# Substitutions in an antibody Fv against a BPSL0067 family protein

The target is a BPSL0067 family protein from Neptunomonas phycophila.

Target sequence: MSDGHFVYTKVKSLEGKPKVFGGQCAGLVQWYTKVGKADTWREGIQVRGNASEIVSGTAVATFENGVYPNRSHGNHAALYISQDSQGIWVMDQWTSKPSISKRKMLFRGKNSDGSFVDPSNNGDALSVIIHE

Starting Fv: VH: EVQLQESGPSLVKPSQTLSLTCSVTGDSITNHEWSWIRKFPGNKLEYMGYIDLHGDTDYHPSLKSRISITRDTSKNQYYLQLNSVTTEDTATYYCASLPQGVWGAGTTVTVSS VL: DIVLTQSPATLSVTPGDSVSLSCRASQSILMDLHWYQQKSHESPRLLIKYAKTLISGIPSRFSGSGSGTDFTLSINSVETEDFGMYFCQQSNDDIDTFGGGTKLEIK

Backbone model:
């Protein structure tokens, strides 16, 4: 697998555990991997279609112009588990979610302007987090 | 480069507690997950459990009642404690970080009266 | 527990032969299967990670294949230094498991 990916191999053990690192989505990957602060994140390989290059537990996020967006909505970060033809299974958290739990982010495509539909709930919007 | 070295007794009596130390050099133990693995006579390997980068642990179900993995981050060491040993615990014990592909040299522990 | 079954238990071969070692998982482990070599009085040496990724410094005569439940380690043209034990290991579950091993020995 590619060097420069950030992985927490015990990702499945996180199901049902209390949220970490302030409870926001970025906090999960920051707590369990060495991804660092979100302003250092850069877009790596897109998750969809690249299952053979991306191992369970890899830190992934949504990106705009190759960087993680600096805003309160429309972005997401998670630990990758697996994918199929319909979507991507992730382990994630967010402020109002009761605990860390897995979910499937369905592939939802792009808007007419080329941006991803609802990026925080769209498997097409996920790429691997790397550093420069 | 990351290196691991086990230390502890080579002989433990039945019903006693086996205590081993893994000394890690080349990186902080807070950066990775670390495990204990043992190899029985007959070449069978058993994953005993792990301690993650934050000190959280989980153990093989057959060992949960008598195993403890702990760490001391100031010494860059992590530890195995196995209570109430029997002759069936005779094995070579390894510390390892499997995601990094690094293993200690192993230490053979015999449980005998 | 995810059970890994390795076969055969022993392979007796002549240097120069090509061999395949099998590892089967009791349930799907996706690509989360790793191969180790262990020679007498040595610690295990990682050869292949995630079914097919060759570790830096391991000779290219080693290769891995498979996914899901059926995995193969192949050695093309066995050399005398290759004799020893081979183990598979899975990381799909929190508690890893190892196969029972295959002994590769000189005929």
């Amino acid at each position: 697998m590619s060097d420069g990916h950030f992985v927490y191999t015990k990702v499945k053990s996180l199901e049902g555990k209390p949220k970490v690192f302030g409870g926001q989505c970025a906090g999960l990957v920051q707590w369990y991997t060495k991804v660092g602060k979100a302003d250092t994140w850069r877009e790596g390989i897109q998750v969809r279609g690249n299952a053979s290059e991306i191992v369970s537990g890899t830190a992934v996020a949504t990106f705009e112009n190759g960087v993680y967006p600096n805003r309160s909505h429309g972005n997401h970060a998670a630990l990758y588990i697996s994918q199929d033809s319909q979507g991507i299974w992730v382990m994630d958290q967010w402020t109002s979610k009761p605990s860390i739990s897995k979910r499937k982010m369905l592939f939802r495509g792009k808007n007419s302007d080329g941006s991803f539909v609802d990026p925080s709930n769209n498997g097409d919007a996920l790429s691997v987090i790397i550093h420069e | 480069e990351v290196q691991l070295q086990e230390s502890g007794p080579s002989l433990v009596k039945p019903s006693q507690t086996l205590s081993l130390t893994c000394s890690v050099t080349g990186d902080s133990i807070t950066n990775h997950e670390w495990s204990w693995i043992r190899k029985f006579p007959g070449n069978k390997l058993e994953y005993m459990g792990y301690i993650d980068l934050h000190g959280d642990t989980d153990y093989h179900p057959s060992l949960k009642s008598r195993i403890s993995i702990t760490r001391d981050t100031s010494k860059n060491q992590y530890y195995l404690q196995l209570n109430s040993v029997t002759t069936e615990d005779t094995a070579t014990y390894y510390c390892a970080s499997l995601p990094q592909g690094v293993w200690g040299a192993g230490t053979t522990v015999t449980v005998s009266s | 527990d995810i059970v890994l079954t390795q076969s055969p238990a022993t392979l007796s071969v002549t240097p120069g032969d090509s061999v395949s070692l099998s590892c089967r998982a009791s349930q799907s482990i996706l690509m989360d299967l790793h191969w180790y070599q262990q020679k007498s009085h040595e610690s295990p040496r990682l050869l292949i990670k995630y079914a097919k990724t060759l570790i830096s410094g391991i000779p290219s005569r080693f290769s891995g294949s498979g996914s899901g439940t059926d995995f193969t380690l192949s050695i093309n043209s066995v050399e005398t230094e290759d004799f020893g034990m081979y183990f598979c290991q899975q990381s799909n579950d929190d508690i890893d498991t190892f196969g029972g091993g295959t002994k590769l020995e000189i005929k």

All structures and effects described here are model predictions, and none has been tested by experiment.

## Step 1: serine in place of H:Leu53

H:Leu53 in CDR-H2 rests against target Tyr8 and Tyr32 (H: and L: mark the binder's heavy and light chains, each numbered sequentially). What does serine do here?

Result: It is predicted to diminish binding greatly, so the starting design remains the parent. Serine makes no lasting target contact, probably being too short and polar to cover these aromatic rings.

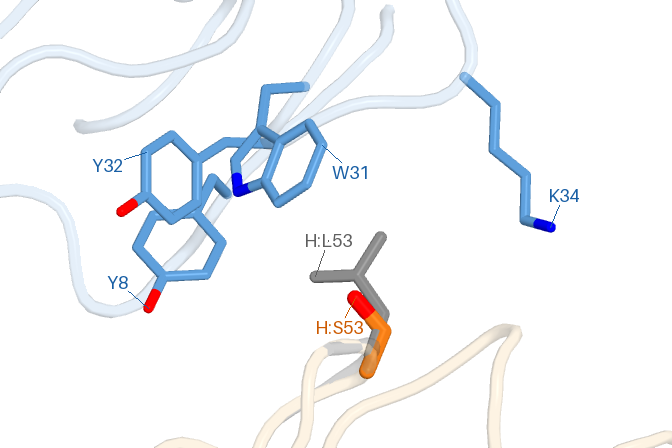
Serine (orange) in place of H:Leu53 (gray), with target Tyr8, Trp31, Tyr32 and Lys34 (blue). Throughout, dashed lines are the polar contacts of just the one model drawn; a bond that most other predictions lack is treated as absent in the text.

## Step 2: tyrosine in place of H:Leu53

What if the same leucine, beside target Tyr8 and Tyr32, becomes tyrosine?

Result: Predicted binding falls sharply, and leucine stays. The new ring still touches both target tyrosines, so contacts alone do not explain the loss. Leucine's particular size and shape may matter.

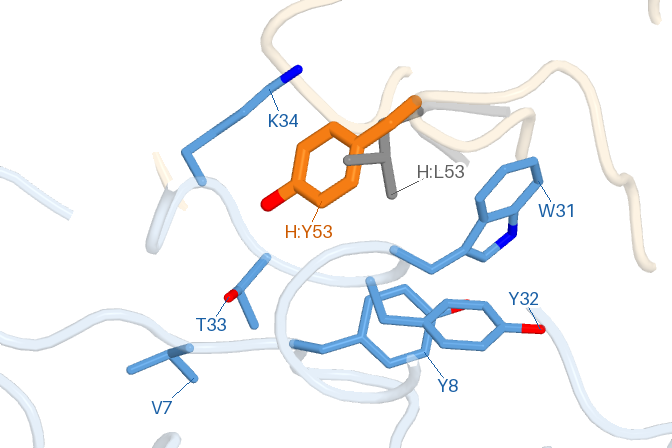
Tyrosine in place of H:Leu53, with target Tyr8, Trp31, Tyr32 and Lys34.

## Step 3: leucine in place of L:Thr53

L:Thr53 in CDR-L2 only grazes target Met1. How does the more hydrophobic leucine fare?

Result: Predicted binding is essentially unchanged, and the parent is kept. Leucine finds no stable partner on the target, suggesting that this position contributes little.

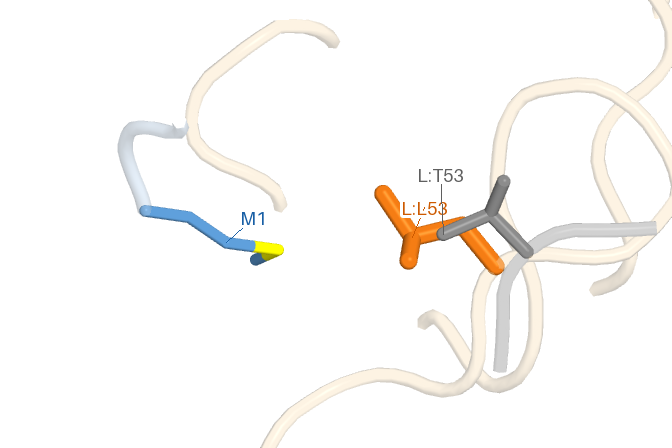
Leucine in place of L:Thr53, with target Met1.

## Step 4: glutamate in place of L:Tyr50

L:Tyr50 in CDR-L2 lies against target Met1 and Val55. What follows from exchanging it for glutamate?

Result: The substitution is predicted to boost binding and becomes part of the parent. Glutamate still touches Val55 and forms a hydrogen bond to target Ser2. Elsewhere, L:Leu30 now meets target Ser82, L:Met31 meets target Ser52, and L:Lys52 forms a salt bridge with target Glu53. Removing the bulky ring may let the light chain settle closer.

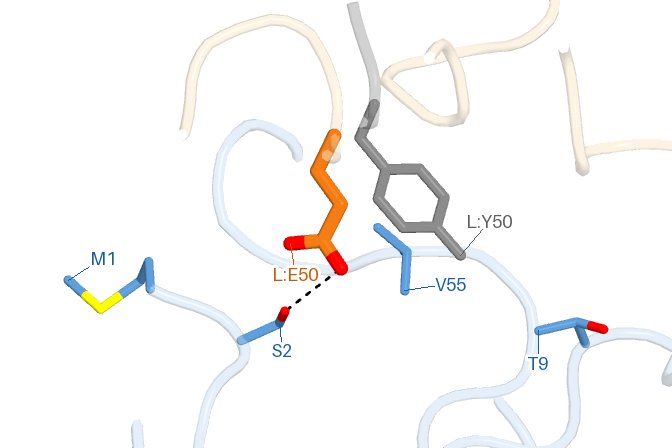
Glutamate in place of L:Tyr50, with target Met1, Ser2, Thr9 and Val55.

## Step 5: phenylalanine in place of L:Lys49

The framework residue L:Lys49 forms a salt bridge with target Asp3. What happens with phenylalanine?

Result: Binding is predicted to diminish steeply, so lysine is retained. Phenylalanine leans on target Val55 but cannot pair with Asp3. Also lost are the hydrogen bonds from H:Asn31 to target Lys34 and from L:Glu50 to target Ser2, and the bridge from L:Lys52 to target Glu53. The lysine's charge pairing probably helps anchor the binder.

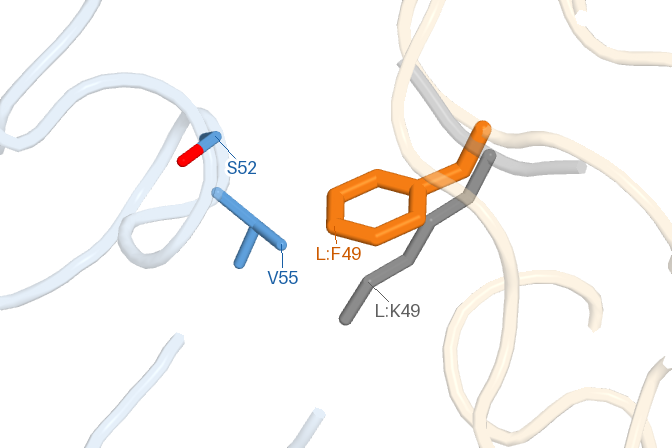
Phenylalanine in place of L:Lys49, with the parent overlaid on the new pose and target Ser52 and Val55 drawn.

## Step 6: tyrosine in place of H:Asp56

H:Asp56 in CDR-H2 has only marginal contact with target Tyr32. What does tyrosine change?

Result: Modelled binding stays about level, and the substitution is not carried forward. Tyrosine reaches target Lys17, but that contact apparently brings little net benefit.

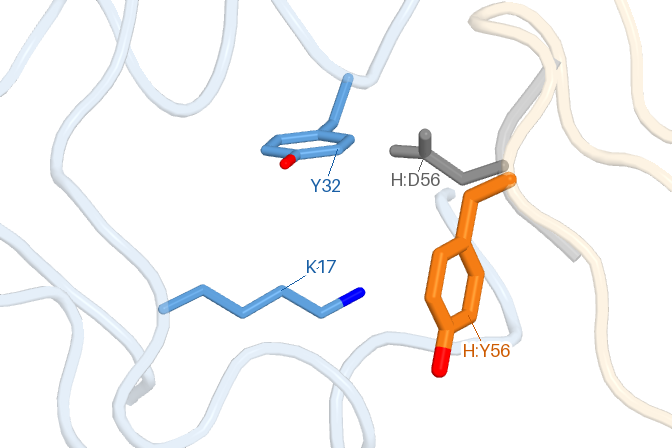
Tyrosine in place of H:Asp56, with target Lys17 and Tyr32.

## Step 7: tyrosine in place of L:Asp94

L:Asp94 in CDR-L3 sits against target Lys10, Lys12 and Ser13. It hydrogen-bonds to the backbone of the latter two, while its own backbone bonds to Lys10. How does tyrosine compare?

Result: Tyrosine is predicted to boost binding, and this design becomes the parent. It touches the same residues and keeps the bond to Lys10, though the bonds to Lys12 and Ser13 go. Meanwhile H:Tyr50 gains a hydrogen bond to target Ser13. That bond, and a broad ring suited to the hydrocarbon stems of lysines, may outweigh the losses.

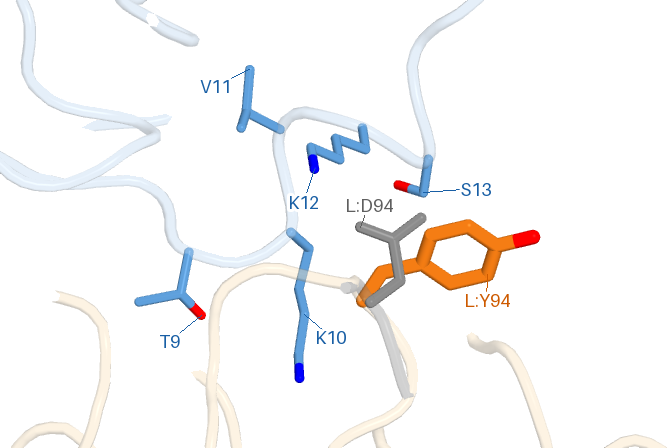
Tyrosine in place of L:Asp94, with target Thr9 through Ser13.

## Step 8: tyrosine in place of H:Asp52

H:Asp52 in CDR-H2 both touches and hydrogen-bonds to target Tyr8. What does tyrosine do at this position?

Result: It is predicted to diminish binding severely and is discarded. No reliable pose emerges, so its contacts cannot be described. Possibly the ring does not fit where the small aspartate meets Tyr8.

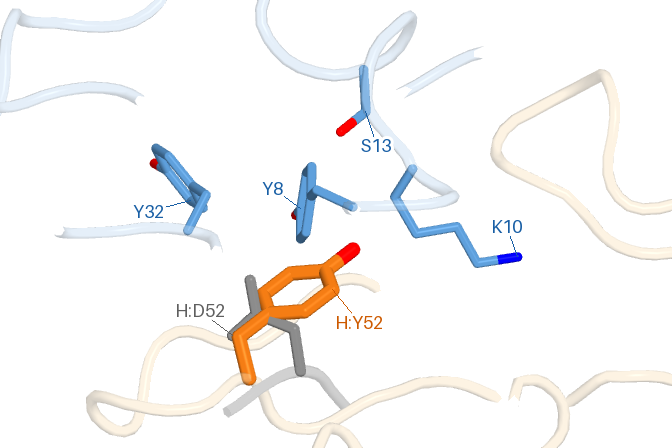
Tyrosine in place of H:Asp52, with target Tyr8, Lys10, Ser13 and Tyr32.

## Step 9: histidine in place of H:Glu33

In the parent, H:Glu33 of CDR-H1 lies against target Thr9 and hydrogen-bonds to it. What is the effect of histidine?

Result: Computed binding drops a long way, and glutamate stays. Histidine contacts target Lys10 instead of Thr9. L:Tyr94 loses its packing against target Lys10 and Lys12, and L:Asp32 loses its hydrogen bond to the backbone of target Ser56. An acid likely suits this spot because it can accept a bond from threonine beside a positive lysine.

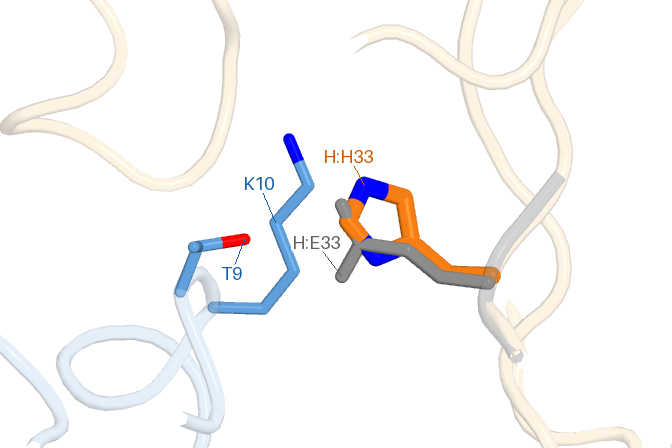
Histidine in place of H:Glu33, with target Thr9 and Lys10.

## Step 10: isoleucine in place of H:His54

H:His54 in CDR-H2 rests on target Trp31 and hydrogen-bonds to its backbone. How does isoleucine perform?

Result: This substitution is predicted to diminish binding strongly, so the parent stands. Isoleucine touches target Trp31 and Tyr32, but its side chain cannot form hydrogen bonds. Hydrophobic contact seems a poor replacement for that polar link.

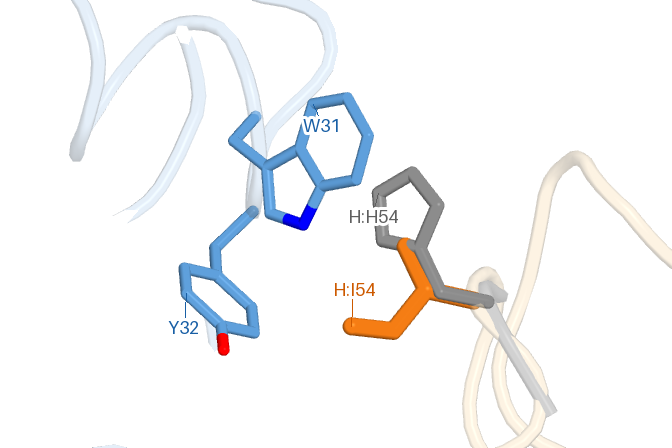
Isoleucine in place of H:His54, with target Trp31 and Tyr32.

## Step 11: aspartate in place of L:Lys49

L:Lys49 pairs with target Asp3. What happens when aspartate reverses its charge?

Result: A large loss of binding is predicted, and lysine remains. Aspartate hydrogen-bonds to the backbone of target Met1, and H:Pro99 settles against target Thr9. However, the Asp3 bridge disappears, as do the links from L:Lys52 to target Glu53 and from L:Asp32 to the backbone of target Ser56. The missing charge pair is again the likely cause, perhaps compounded by repulsion from Asp3.

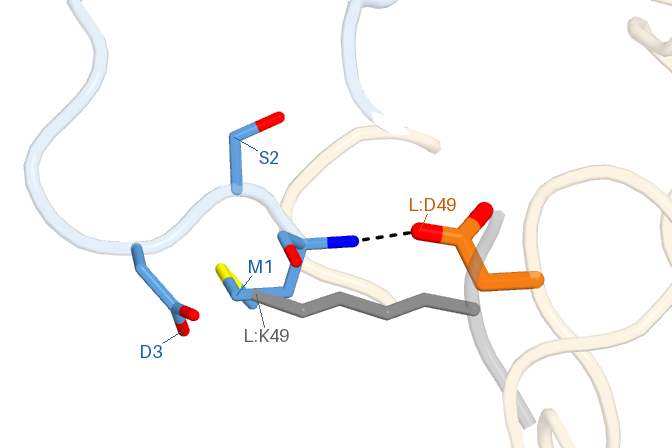
Aspartate in place of L:Lys49, with target Met1, Ser2 and Asp3.

## Step 12: phenylalanine in place of H:Leu53

H:Leu53 still contacts target Tyr8 and Tyr32. What about phenylalanine, a ring without tyrosine's hydroxyl?

Result: Predicted binding is much diminished, and leucine is kept. Phenylalanine touches Tyr32 but not Tyr8, and H:Asn31 no longer packs against target Lys34, although H:Glu33 gains a salt bridge with target Lys10. Taken with serine and tyrosine, this suggests a site shaped for a medium-sized aliphatic side chain.

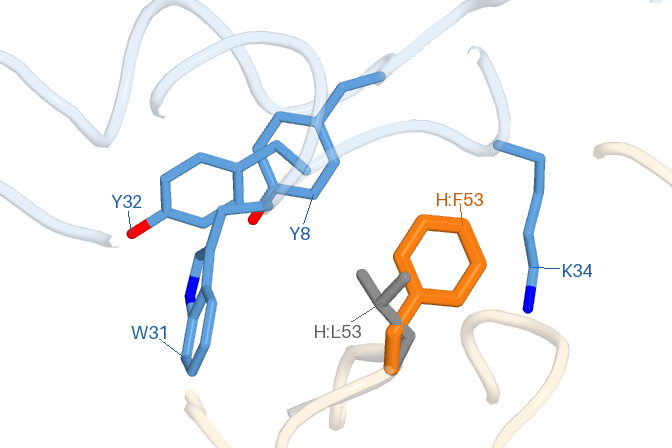
Phenylalanine in place of H:Leu53, with target Tyr8, Trp31, Tyr32 and Lys34.

## Step 13: lysine in place of H:Pro99

H:Pro99 in CDR-H3 just brushes target Thr9. What does a long, flexible lysine do?

Result: There is no appreciable change in predicted binding, so proline stays. Lysine lies against Thr9 and hydrogen-bonds to the backbone of target Val7. The cost of ordering a more flexible residue may cancel these gains.

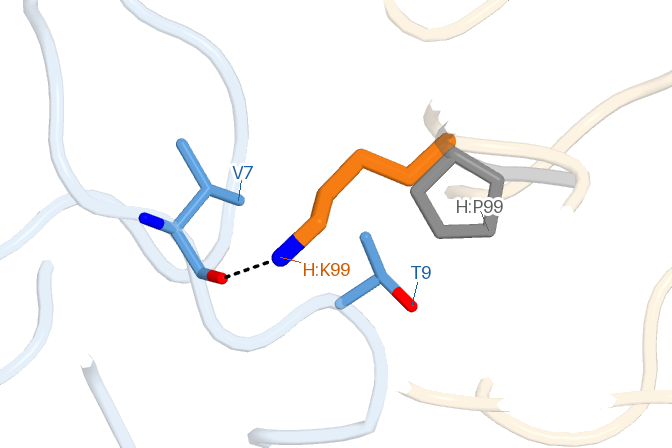
Lysine in place of H:Pro99, with target Val7 and Thr9.

## Step 14: glycine in place of L:Ser91

L:Ser91 in CDR-L3 makes only faint contact with target Thr9 and Ser56. What follows when glycine removes its side chain?

Result: Glycine is predicted to diminish binding greatly and is not adopted. It still grazes Thr9, but L:Asp32 loses its hydrogen bonds to target Ser56, and H:Tyr50 its bond to target Ser13. Serine may act indirectly, steadying its loop and the surrounding residues.

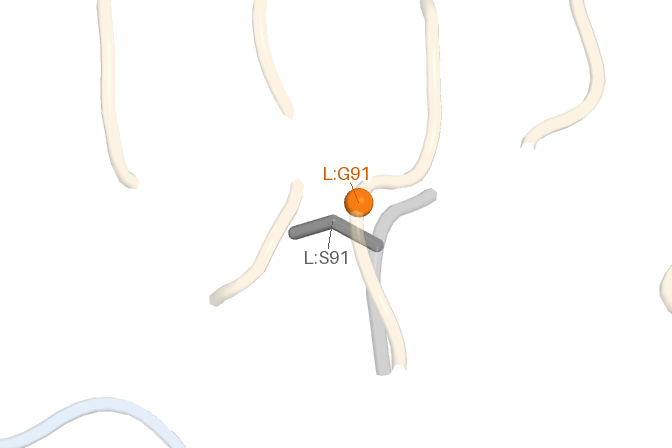
Glycine in place of L:Ser91, with no target residue near enough to draw.

## Step 15: glycine in place of L:Lys49

What if L:Lys49, the salt-bridge partner of target Asp3, is cut back to glycine?

Result: Binding is predicted to diminish, and the parent is retained. Glycine scarcely reaches target Met1 and the Asp3 bridge is gone, though H:Glu33 gains one with target Lys10. The loss is milder than with phenylalanine or aspartate, perhaps because glycine removes the charge pair without adding a ring or a repelling charge.

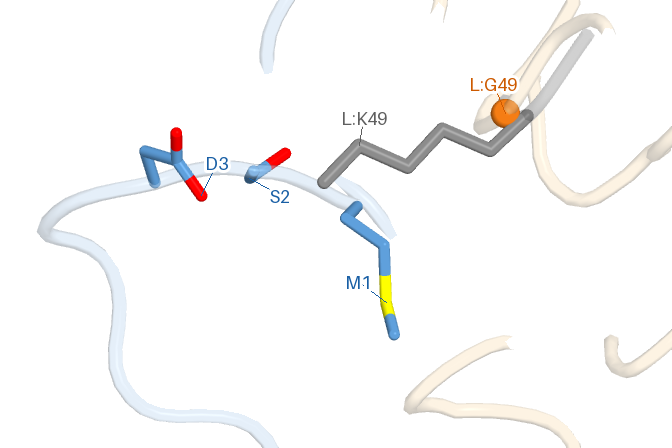
Glycine in place of L:Lys49, with target Met1, Ser2 and Asp3.

## The design with L:Glu50 and L:Tyr94

The best design comes from step 7, with glutamate in place of L:Tyr50 and tyrosine in place of L:Asp94. It is predicted to bind far better than the starting Fv, and its interface is modelled with confidence.

Final Fv: VH: EVQLQESGPSLVKPSQTLSLTCSVTGDSITNHEWSWIRKFPGNKLEYMGYIDLHGDTDYHPSLKSRISITRDTSKNQYYLQLNSVTTEDTATYYCASLPQGVWGAGTTVTVSS VL: DIVLTQSPATLSVTPGDSVSLSCRASQSILMDLHWYQQKSHESPRLLIKEAKTLISGIPSRFSGSGSGTDFTLSINSVETEDFGMYFCQQSNDYIDTFGGGTKLEIK

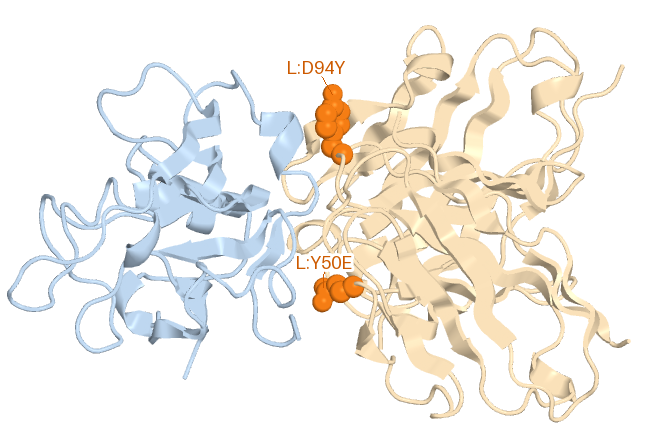
The whole final complex, with the target pale blue, the binder pale orange, and the substituted L:Glu50 and L:Tyr94 side chains as orange spheres.

## What does this target want from a binder?

In the heavy chain, the predictions favor a small acid, H:Asp52, at target Tyr8, and aliphatic H:Leu53 against target Tyr8 and Tyr32. They also favor hydrogen-bonding side chains: H:His54 for the backbone of target Trp31, and H:Glu33 for target Thr9.

In the light chain, they favor positive L:Lys49 opposite target Asp3, acidic L:Glu50 at target Ser2, and aromatic L:Tyr94 along target Lys10, Lys12 and Ser13. Target Lys10 is also held by H:Tyr47, H:Tyr50 and a salt bridge from L:Asp96, though these positions are not varied here.

The predictions argue against the aromatic replacements tried for H:Asp52 and H:Leu53, serine in place of H:Leu53, glycine in place of L:Ser91, and giving up the polar links of H:Glu33, H:His54 or L:Lys49. The substitutions at L:Thr53, H:Asp56 and H:Pro99 are tolerated without benefit, and the latter two show that an added contact need not boost predicted binding.